The target is a predicted DNA-binding protein with a PD1-like DNA-binding motif, from Oscillospiraceae.

Target sequence: MPAIMNHKIGRLLAIRLGPGEDLLRGILESCQKYDFQNAALLSGIGSLKEVRIFNECLMSTTGEEIVYGYDQEPRAWGGRQGVMELCSVKGTVYTSPNGKSTHDLHVAFSNSAGTVLGGRLAEGSLVNLTAEIVIGELL

Starting binder sequence: GGTTATYKVEPKPDGTVGIRMRLRDNEGPGKMYLEVTYRIREEDKELQKKIEEAFKKLAEKAPKMSYDEAVKELEKIREEVRKARS

Structure prediction before any mutation:
Amino acid sequence: MPAIMNHKIGRLLAIRLGPGEDLLRGILESCQKYDFQNAALLSGIGSLKEVRIFNECLMSTTGEEIVYGYDQEPRAWGGRQGVMELCSVKGTVYTSPNGKSTHDLHVAFSNSAGTVLGGRLAEGSLVNLTAEIVIGELL
Amino acid sequence: GGTTATYKVEPKPDGTVGIRMRLRDNEGPGKMYLEVTYRIREEDKELQKKIEEAFKKLAEKAPKMSYDEAVKELEKIREEVRKARS
Repeated sequence: MPAIMNHKIGRLLAIRLGPGEDLLRGILESCQKYDFQNAALLSGIGSLKEVRIFNECLMSTTGEEIVYGYDQEPRAWGGRQGVMELCSVKGTVYTSPNGKSTHDLHVAFSNSAGTVLGGRLAEGSLVNLTAEIVIGELL
Repeated sequence: GGTTATYKVEPKPDGTVGIRMRLRDNEGPGKMYLEVTYRIREEDKELQKKIEEAFKKLAEKAPKMSYDEAVKELEKIREEVRKARS
């Protein structure tokens, strides 16, 4: 038998992050600002210039951190798409009354060759042009 | 050639050691890069040496590799590290 949680959707929060903003931090801070204690990401797309992901527990101490990025501004590449497309950011955010957040967020993104990659979203994933995210309050 | 590979071993204040490999595509659009970092407890010397040796070998070979080839080699190292800790 699956575990079933029956929620109502409360408010919806649509946010747009701009160049250089941190994807994870922007999501967490928006939930905190509007006092969303239990939230689900309903949609999240955009473009990223650097993606930091963390693979769960490959090691006894800290795990494995991976960064994908570009040393040059992607728009300067002779017409080729050089940015990473944020195809999906999904998961849940729980923010306690004292402002501490826990989250379980994953991303799927593509590179310039169309390969789709992904993993657990880490702090330090930076927006290229925009990221547009819709967050639903779970009551 | 085609790929620049550098690695760095950096003791951290908390008693761990950071071991980082960075691959950079010298030929591709945007000078793409991939960076993998392990954080290892100081007492895990055998694992630390295994990672350092593997990263050193890749750094020596990478200038003769395409970026895609170097990334595949780094993925093999990641798998070997995973096996070493299972």

Every complex described here is modelled, and every binding outcome is a prediction from those models rather than a measurement.

## Variant 1: Arg22Leu and Tyr33Leu

If the binder takes on Arg22Leu and Tyr33Leu, its engagement with the target will likely be greatly impaired. In the starting design, Arg22 on the binder's second strand forms a salt bridge with target Asp71. Tyr33, on the third strand, hydrogen-bonds to target Glu50, pairs its backbone with target Gly69, and lies against Gly69, Tyr70 and Asp71.

Leucine offers neither a charge nor a hydroxyl, so either swap could be costly. The variant cannot be placed reliably on the target, and the starting design remains the running best.

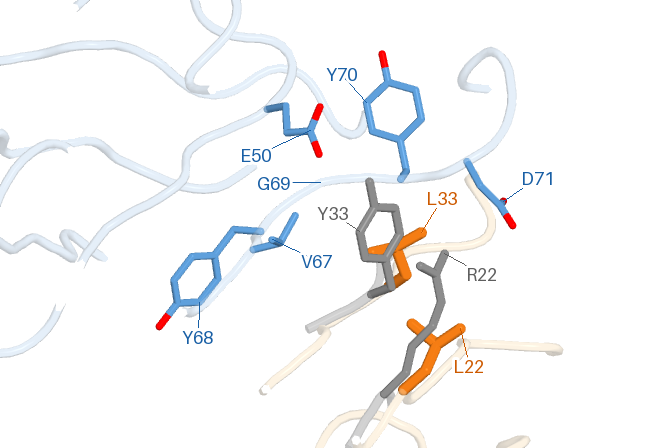
Tyr33Leu and Arg22Leu near target Glu50, Tyr70 and Asp71, with old side chains in gray, new ones in orange and target residues in blue. In every panel, a dashed line is a polar contact in that particular model; the text goes by what most predictions agree on, which may be fewer bonds.

## Variant 2: Tyr33Gln and Val81Met

The Tyr33Gln and Val81Met variant's predicted grip on the target is far looser than before. Glutamine can form hydrogen bonds, but lacks the flat ring that rests on target residues Gly69 to Asp71. Val81, in the binder's second helix, has no lasting target contact, making position 33 the likelier cause. No dependable bound arrangement emerges, and neither swap is kept.

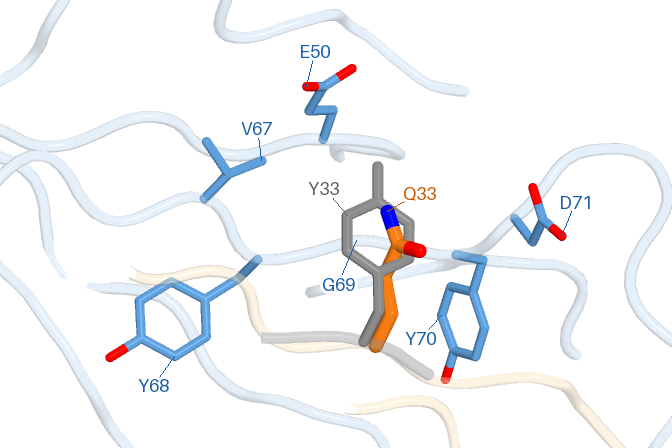
Tyr33Gln beside target Glu50 and the stretch from Val67 to Asp71.

## Variant 3: Tyr33Gly and Asp44Ser

Tyr33Gly with Asp44Ser likely makes a much looser binder than the running best. Glycine removes the side chain that reaches target Glu50, and its flexibility may also unsettle the strand. Binder Asp44 sits in a loop and does not consistently touch the target. The model finds no convincing complex, and both swaps are dropped.

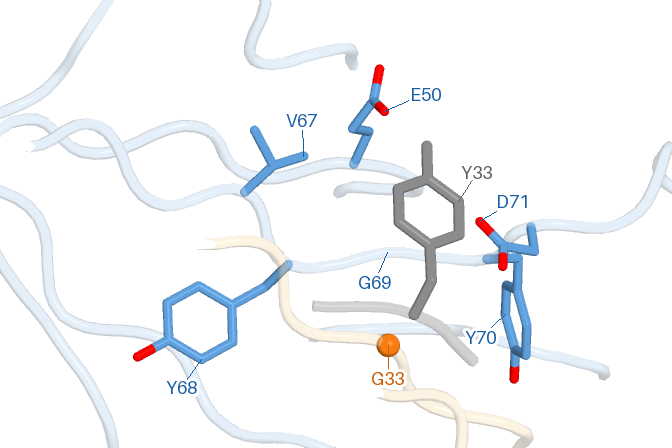
Tyr33Gly with target Glu50, Gly69, Tyr70 and Asp71.

## Variant 4: Glu35Gln

Adding Glu35Gln to the binder should make binding tighter. Glu35, on the third strand, meets target Val67 only through a backbone hydrogen bond. Glutamine keeps that bond and also settles against the valine, while binder Arg78 gains contact with target Ile66.

A neutral amide is probably easier than a carboxylate to hold beside a hydrophobic side chain. Shedding a negative charge may also suit this acidic stretch of the target. The variant becomes the running best.

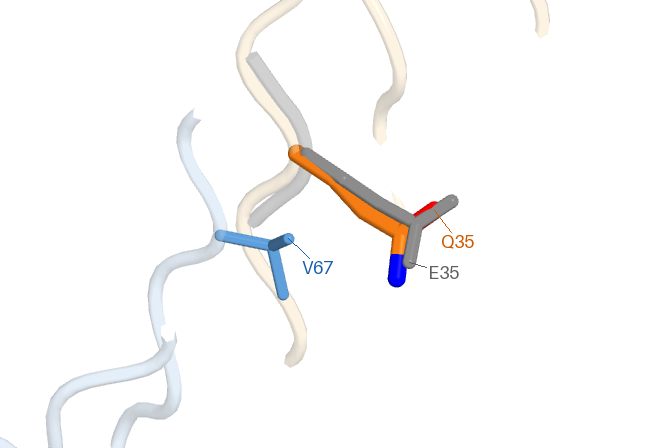
Glu35Gln next to target Val67.

## Variant 5: Tyr33Glu and Arg41Lys

If the binder takes on Tyr33Glu and Arg41Lys, its engagement will likely be severely impaired. Glutamate replaces the ring with a negative charge where target Glu50 and Asp71 could repel it. Arg41, farther along the third strand, rests on target Thr61, and lysine at least preserves its charge. With no trustworthy placement of the variant, the new contacts are unknown, and neither swap is kept.

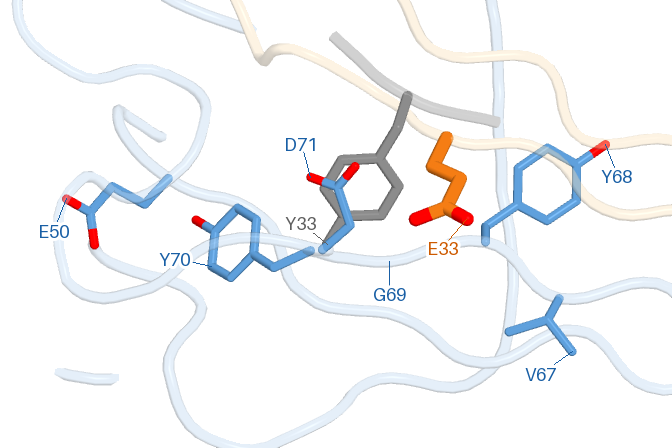
Tyr33Glu near target Glu50, Tyr70 and Asp71.

## Variant 6: Leu34Asn and Tyr38Lys

With Leu34Asn and Tyr38Lys, the binder's modelled grip is much looser than before. Both positions are on the third strand: Leu34 lies against target Tyr68, and Tyr38 both leans on and hydrogen-bonds to target Glu64.

Asparagine is a poor substitute for leucine's hydrophobic surface, and lysine, though opposite in charge to Glu64, lacks tyrosine's ring. Either swap could explain why no reliable complex is found. The running best is unchanged.

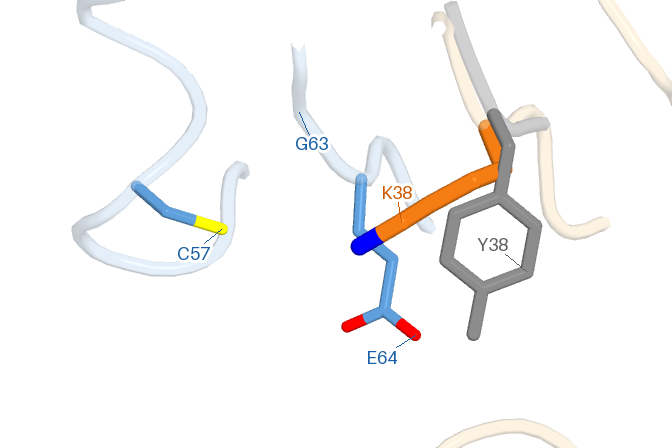
Tyr38Lys, laid onto the earlier design's pose, near target Cys57, Gly63 and Glu64.

## Variant 7: Tyr38Phe and Arg41Glu

Tyr38Phe with Arg41Glu likely gives a looser binder than the running best. Phenylalanine still rests on target Glu64, but without a hydroxyl it loses the hydrogen bond. Binder position 41 shifts its contact from target Thr61 to Thr62. Binder Gly30 also loses its backbone pairing with target Gln72, and binder Val36 its contact with Glu64.

The missing hydroxyl and the added negative charge are both plausible costs. Neither swap is carried forward.

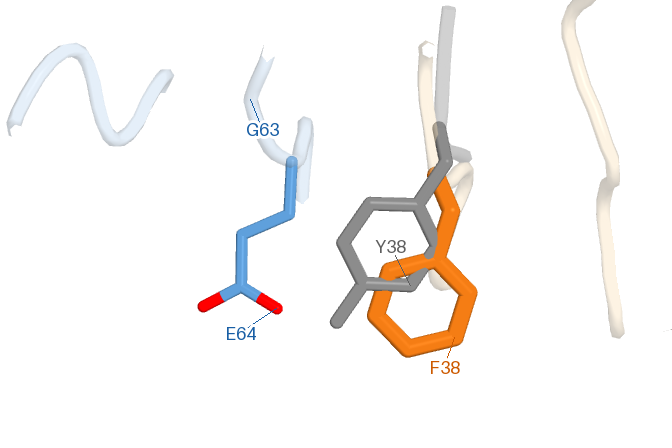
Tyr38Phe beside target Gly63 and Glu64.

## Variant 8: Arg78Tyr

Adding Arg78Tyr should make binding much weaker. From the binder's second helix, Arg78 forms a salt bridge with target Glu64 and touches target Ile66. Tyrosine instead hydrogen-bonds to target Asn55 and Glu64 and lies against the latter. Meanwhile, binder Tyr38 loses its hydrogen bond to Glu64, and binder Val36 loses contact with it.

This lone swap suggests that neutral hydrogen bonds cannot replace the charge pair and the arrangement it supports around Glu64. Arg78 stays.

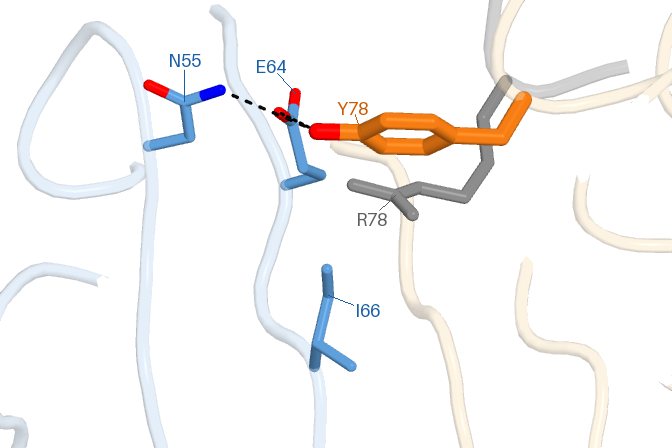
Arg78Tyr with target Asn55, Glu64 and Ile66.

## Variant 9: Tyr33Leu and Tyr38Asn

If the binder takes on Tyr33Leu and Tyr38Asn, its engagement will likely be heavily impaired. Leu33 keeps the backbone bond to target Gly69 and touches target Tyr70, but the hydrogen bond to target Glu50 is gone. The short Asn38 only grazes target Gly63 and Glu64.

The binder's loop at Gly30 and Lys31 also loses contacts with target Asp71 and Gln72, although binder Arg85 picks up target Gly63. Backbone pairing seems insufficient without the reach and surface of the tyrosines. Both swaps are dropped.

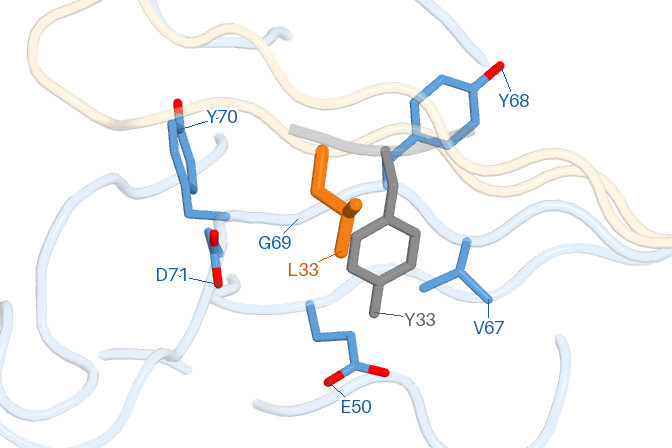
Tyr33Leu with target Glu50, Gly69 and Tyr70.

## Variant 10: Val36Ile and Arg39His

The Val36Ile and Arg39His variant's computed grip is about as tight as before. On the third strand, Ile36 touches target Glu64 and Ile66 just as valine does. His39 retains arginine's backbone bond to target Gly63 and adds contact with target Thr62, including a hydrogen bond through its own backbone.

These gains may be offset elsewhere, as binder Lys31 stops leaning on target Asp71 and binder Arg78 leaves Ile66. The running best stays as it is.

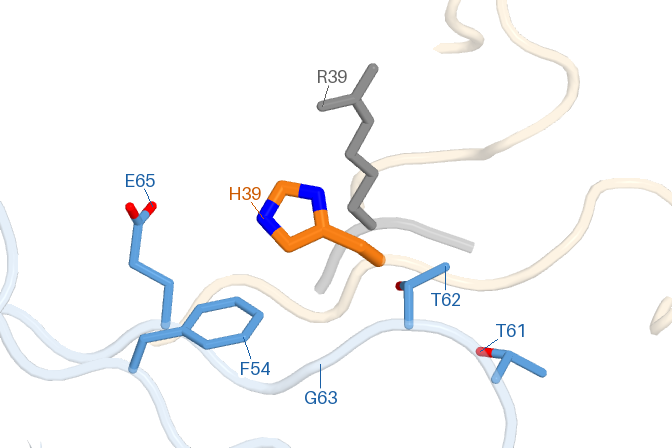
Arg39His near target Thr61, Thr62 and Gly63.

## Variant 11: Met32Ser and Gln35Phe

Met32Ser with Gln35Phe likely makes a tighter binder than the running best. Ser32, early in the third strand, keeps methionine's contact with target Tyr70. Phe35 keeps both the backbone bond and the packing with target Val67. Binder Ile40 gains contact with target Thr62, while binder Val36 loses target Glu64.

The swapped residues have the same partners as before, so the contacts alone do not explain the gain. A hydrophobic ring may cover Val67 better than an amide does, but serine could also contribute. Both swaps enter the running best.

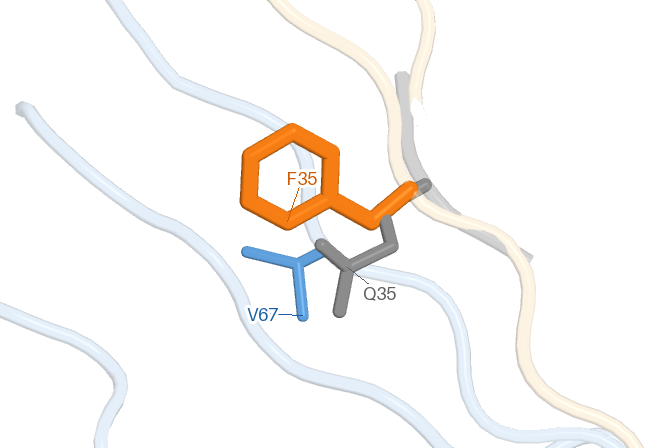
Gln35Phe next to target Val67.

## Variant 12: Leu34Lys and Tyr38Leu

Adding Leu34Lys and Tyr38Leu should make binding far weaker. Lysine puts a charge where leucine meets the ring of target Tyr68, and a leucine side chain at position 38 cannot hydrogen-bond to target Glu64. The model settles on no credible complex, and the effects of the swaps cannot be separated. Neither is kept.

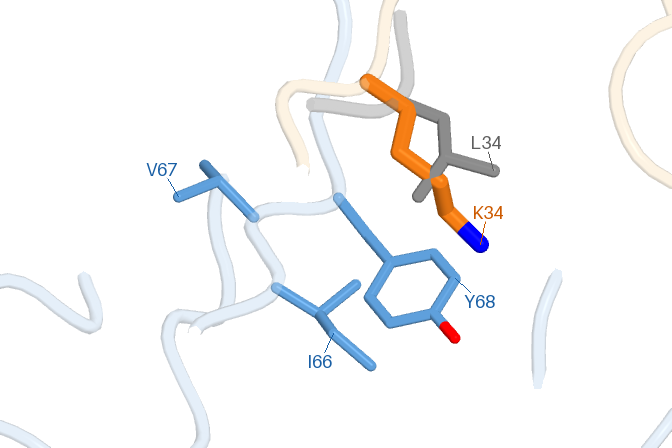
Leu34Lys, laid onto the earlier design's pose, beside target Ile66, Val67 and Tyr68.

## Variant 13: Gly30Tyr and Leu34Ile

If the binder takes on Gly30Tyr and Leu34Ile, its engagement will likely be enhanced. Gly30, in the loop before the third strand, makes backbone hydrogen bonds with target Asp71 and Gln72. Tyrosine trades these for packing against target Tyr70, Arg80, Gln81, Gly82 and Ser112.

Ile34 keeps leucine's contact with target Tyr68 and also reaches target Ile66, which gains contact with binder Val36 and loses it with binder Arg78. The benefit could come from the new surface under the tyrosine, from isoleucine's fit and preference for strands, or from both. This variant becomes the running best.

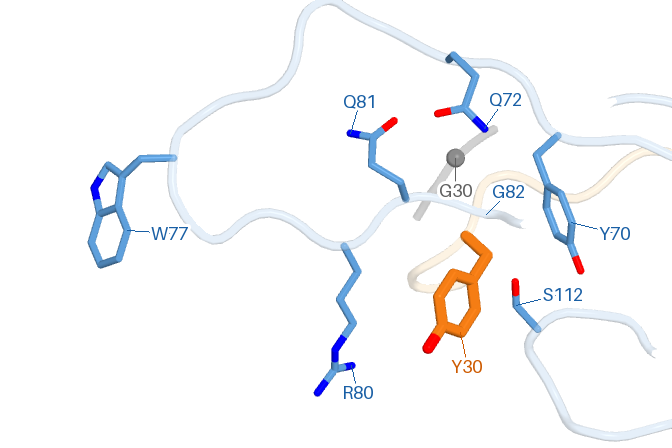
Gly30Tyr among target Tyr70, Arg80, Gln81, Gly82 and Ser112.

## Variant 14: Arg24Asp and Arg78Asn

With Arg24Asp and Arg78Asn, the expected grip is far looser than before. Arg24, on the binder's second strand, forms a salt bridge with target Asp71, whereas aspartate finds no stable partner. Asn78 reduces the salt bridge with target Glu64 to a hydrogen bond, and binder Tyr38 loses its own bond to that glutamate.

Binder Asp25 and Lys31 pick up target Arg75, but this apparently cannot make up for the lost charge pairing. Both arginines stay.

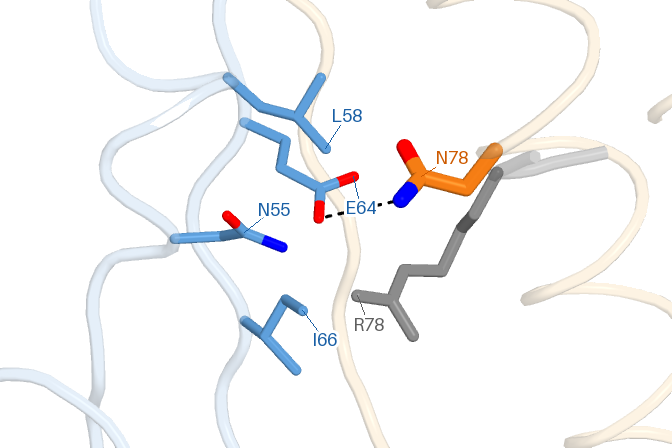
Arg78Asn near target Asn55, Leu58, Glu64 and Ile66.

## Variant 15: Tyr38Gln

Tyr38Gln likely makes a looser binder than the running best. Glutamine still hydrogen-bonds to target Glu64 but no longer lies against it. Binder Arg39 gains contacts with target Thr61 and Thr62, while binder Arg41 leaves Thr61 and binder Tyr30 leaves target Arg80.

Because this swap comes alone, it suggests that the ring contributes something beyond the hydrogen bond. Tyr38 is retained.

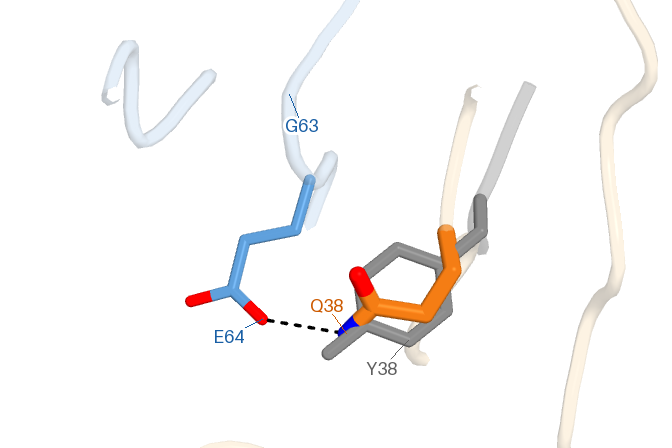
Tyr38Gln beside target Gly63 and Glu64.

## Variant 16: Phe35Glu

Adding Phe35Glu should make binding weaker. Restoring the starting residue preserves the backbone bond to target Val67 but removes the packing against it, and extra contact between binder Arg24 and target Asp71 does not compensate. Like Glu35Gln, this points to a preference for an uncharged side chain that can cover the valine. Phe35 stays.

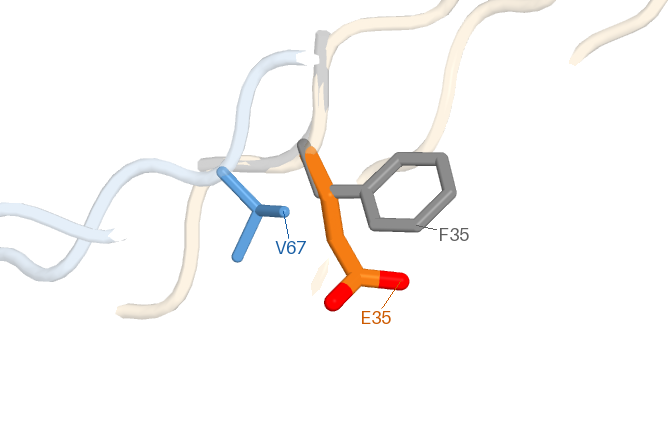
Phe35Glu next to target Val67.

## The best design and what the target favors

The best design is variant 13, which carries Gly30Tyr, Met32Ser, Leu34Ile and Glu35Phe relative to the start. It is predicted to bind far better than the starting design, and its interface is modelled with confidence.

Final binder sequence: GGTTATYKVEPKPDGTVGIRMRLRDNEGPYKSYIFVTYRIREEDKELQKKIEEAFKKLAEKAPKMSYDEAVKELEKIREEVRKARS

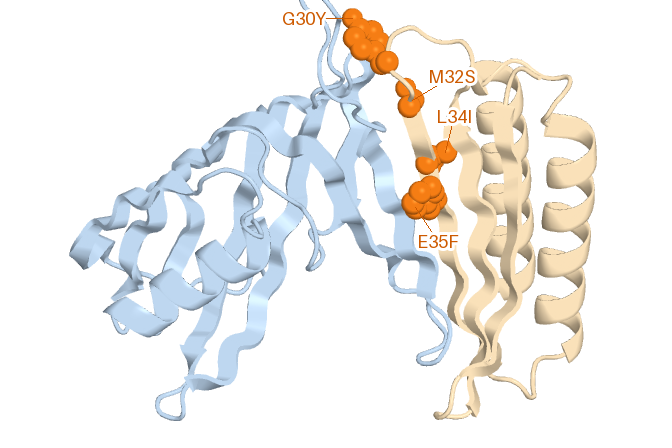
The whole final complex, with the target in pale blue, the binder in pale orange and side chains that differ from the start as orange spheres.

The predictions favor a binder strand that pairs its backbone with target Gly63, Glu65, Val67 and Gly69, with tyrosines at binder positions 33 and 38. Each supplies a packing surface and a hydrogen bond, to target Glu50 and Glu64 respectively. Every variant lacking either tyrosine fares worse, although Tyr33 is never swapped alone.

They also favor hydrophobic side chains at binder positions 34 and 35, covering target Ile66, Val67 and Tyr68. A tyrosine at binder position 30 extends the interface to the target loop at Arg80 to Gly82, though its benefit is seen only together with Ile34. Arginine is favored at binder position 78, opposite target Glu64, and probably at 24, opposite target Asp71. Binder positions 32, 36 and 39 appear more tolerant.

The swaps to avoid, according to these predictions, are those that remove either strand tyrosine, put a polar residue at 34 or a glutamate at 35, or strip the positive charges facing target Glu64 and Asp71.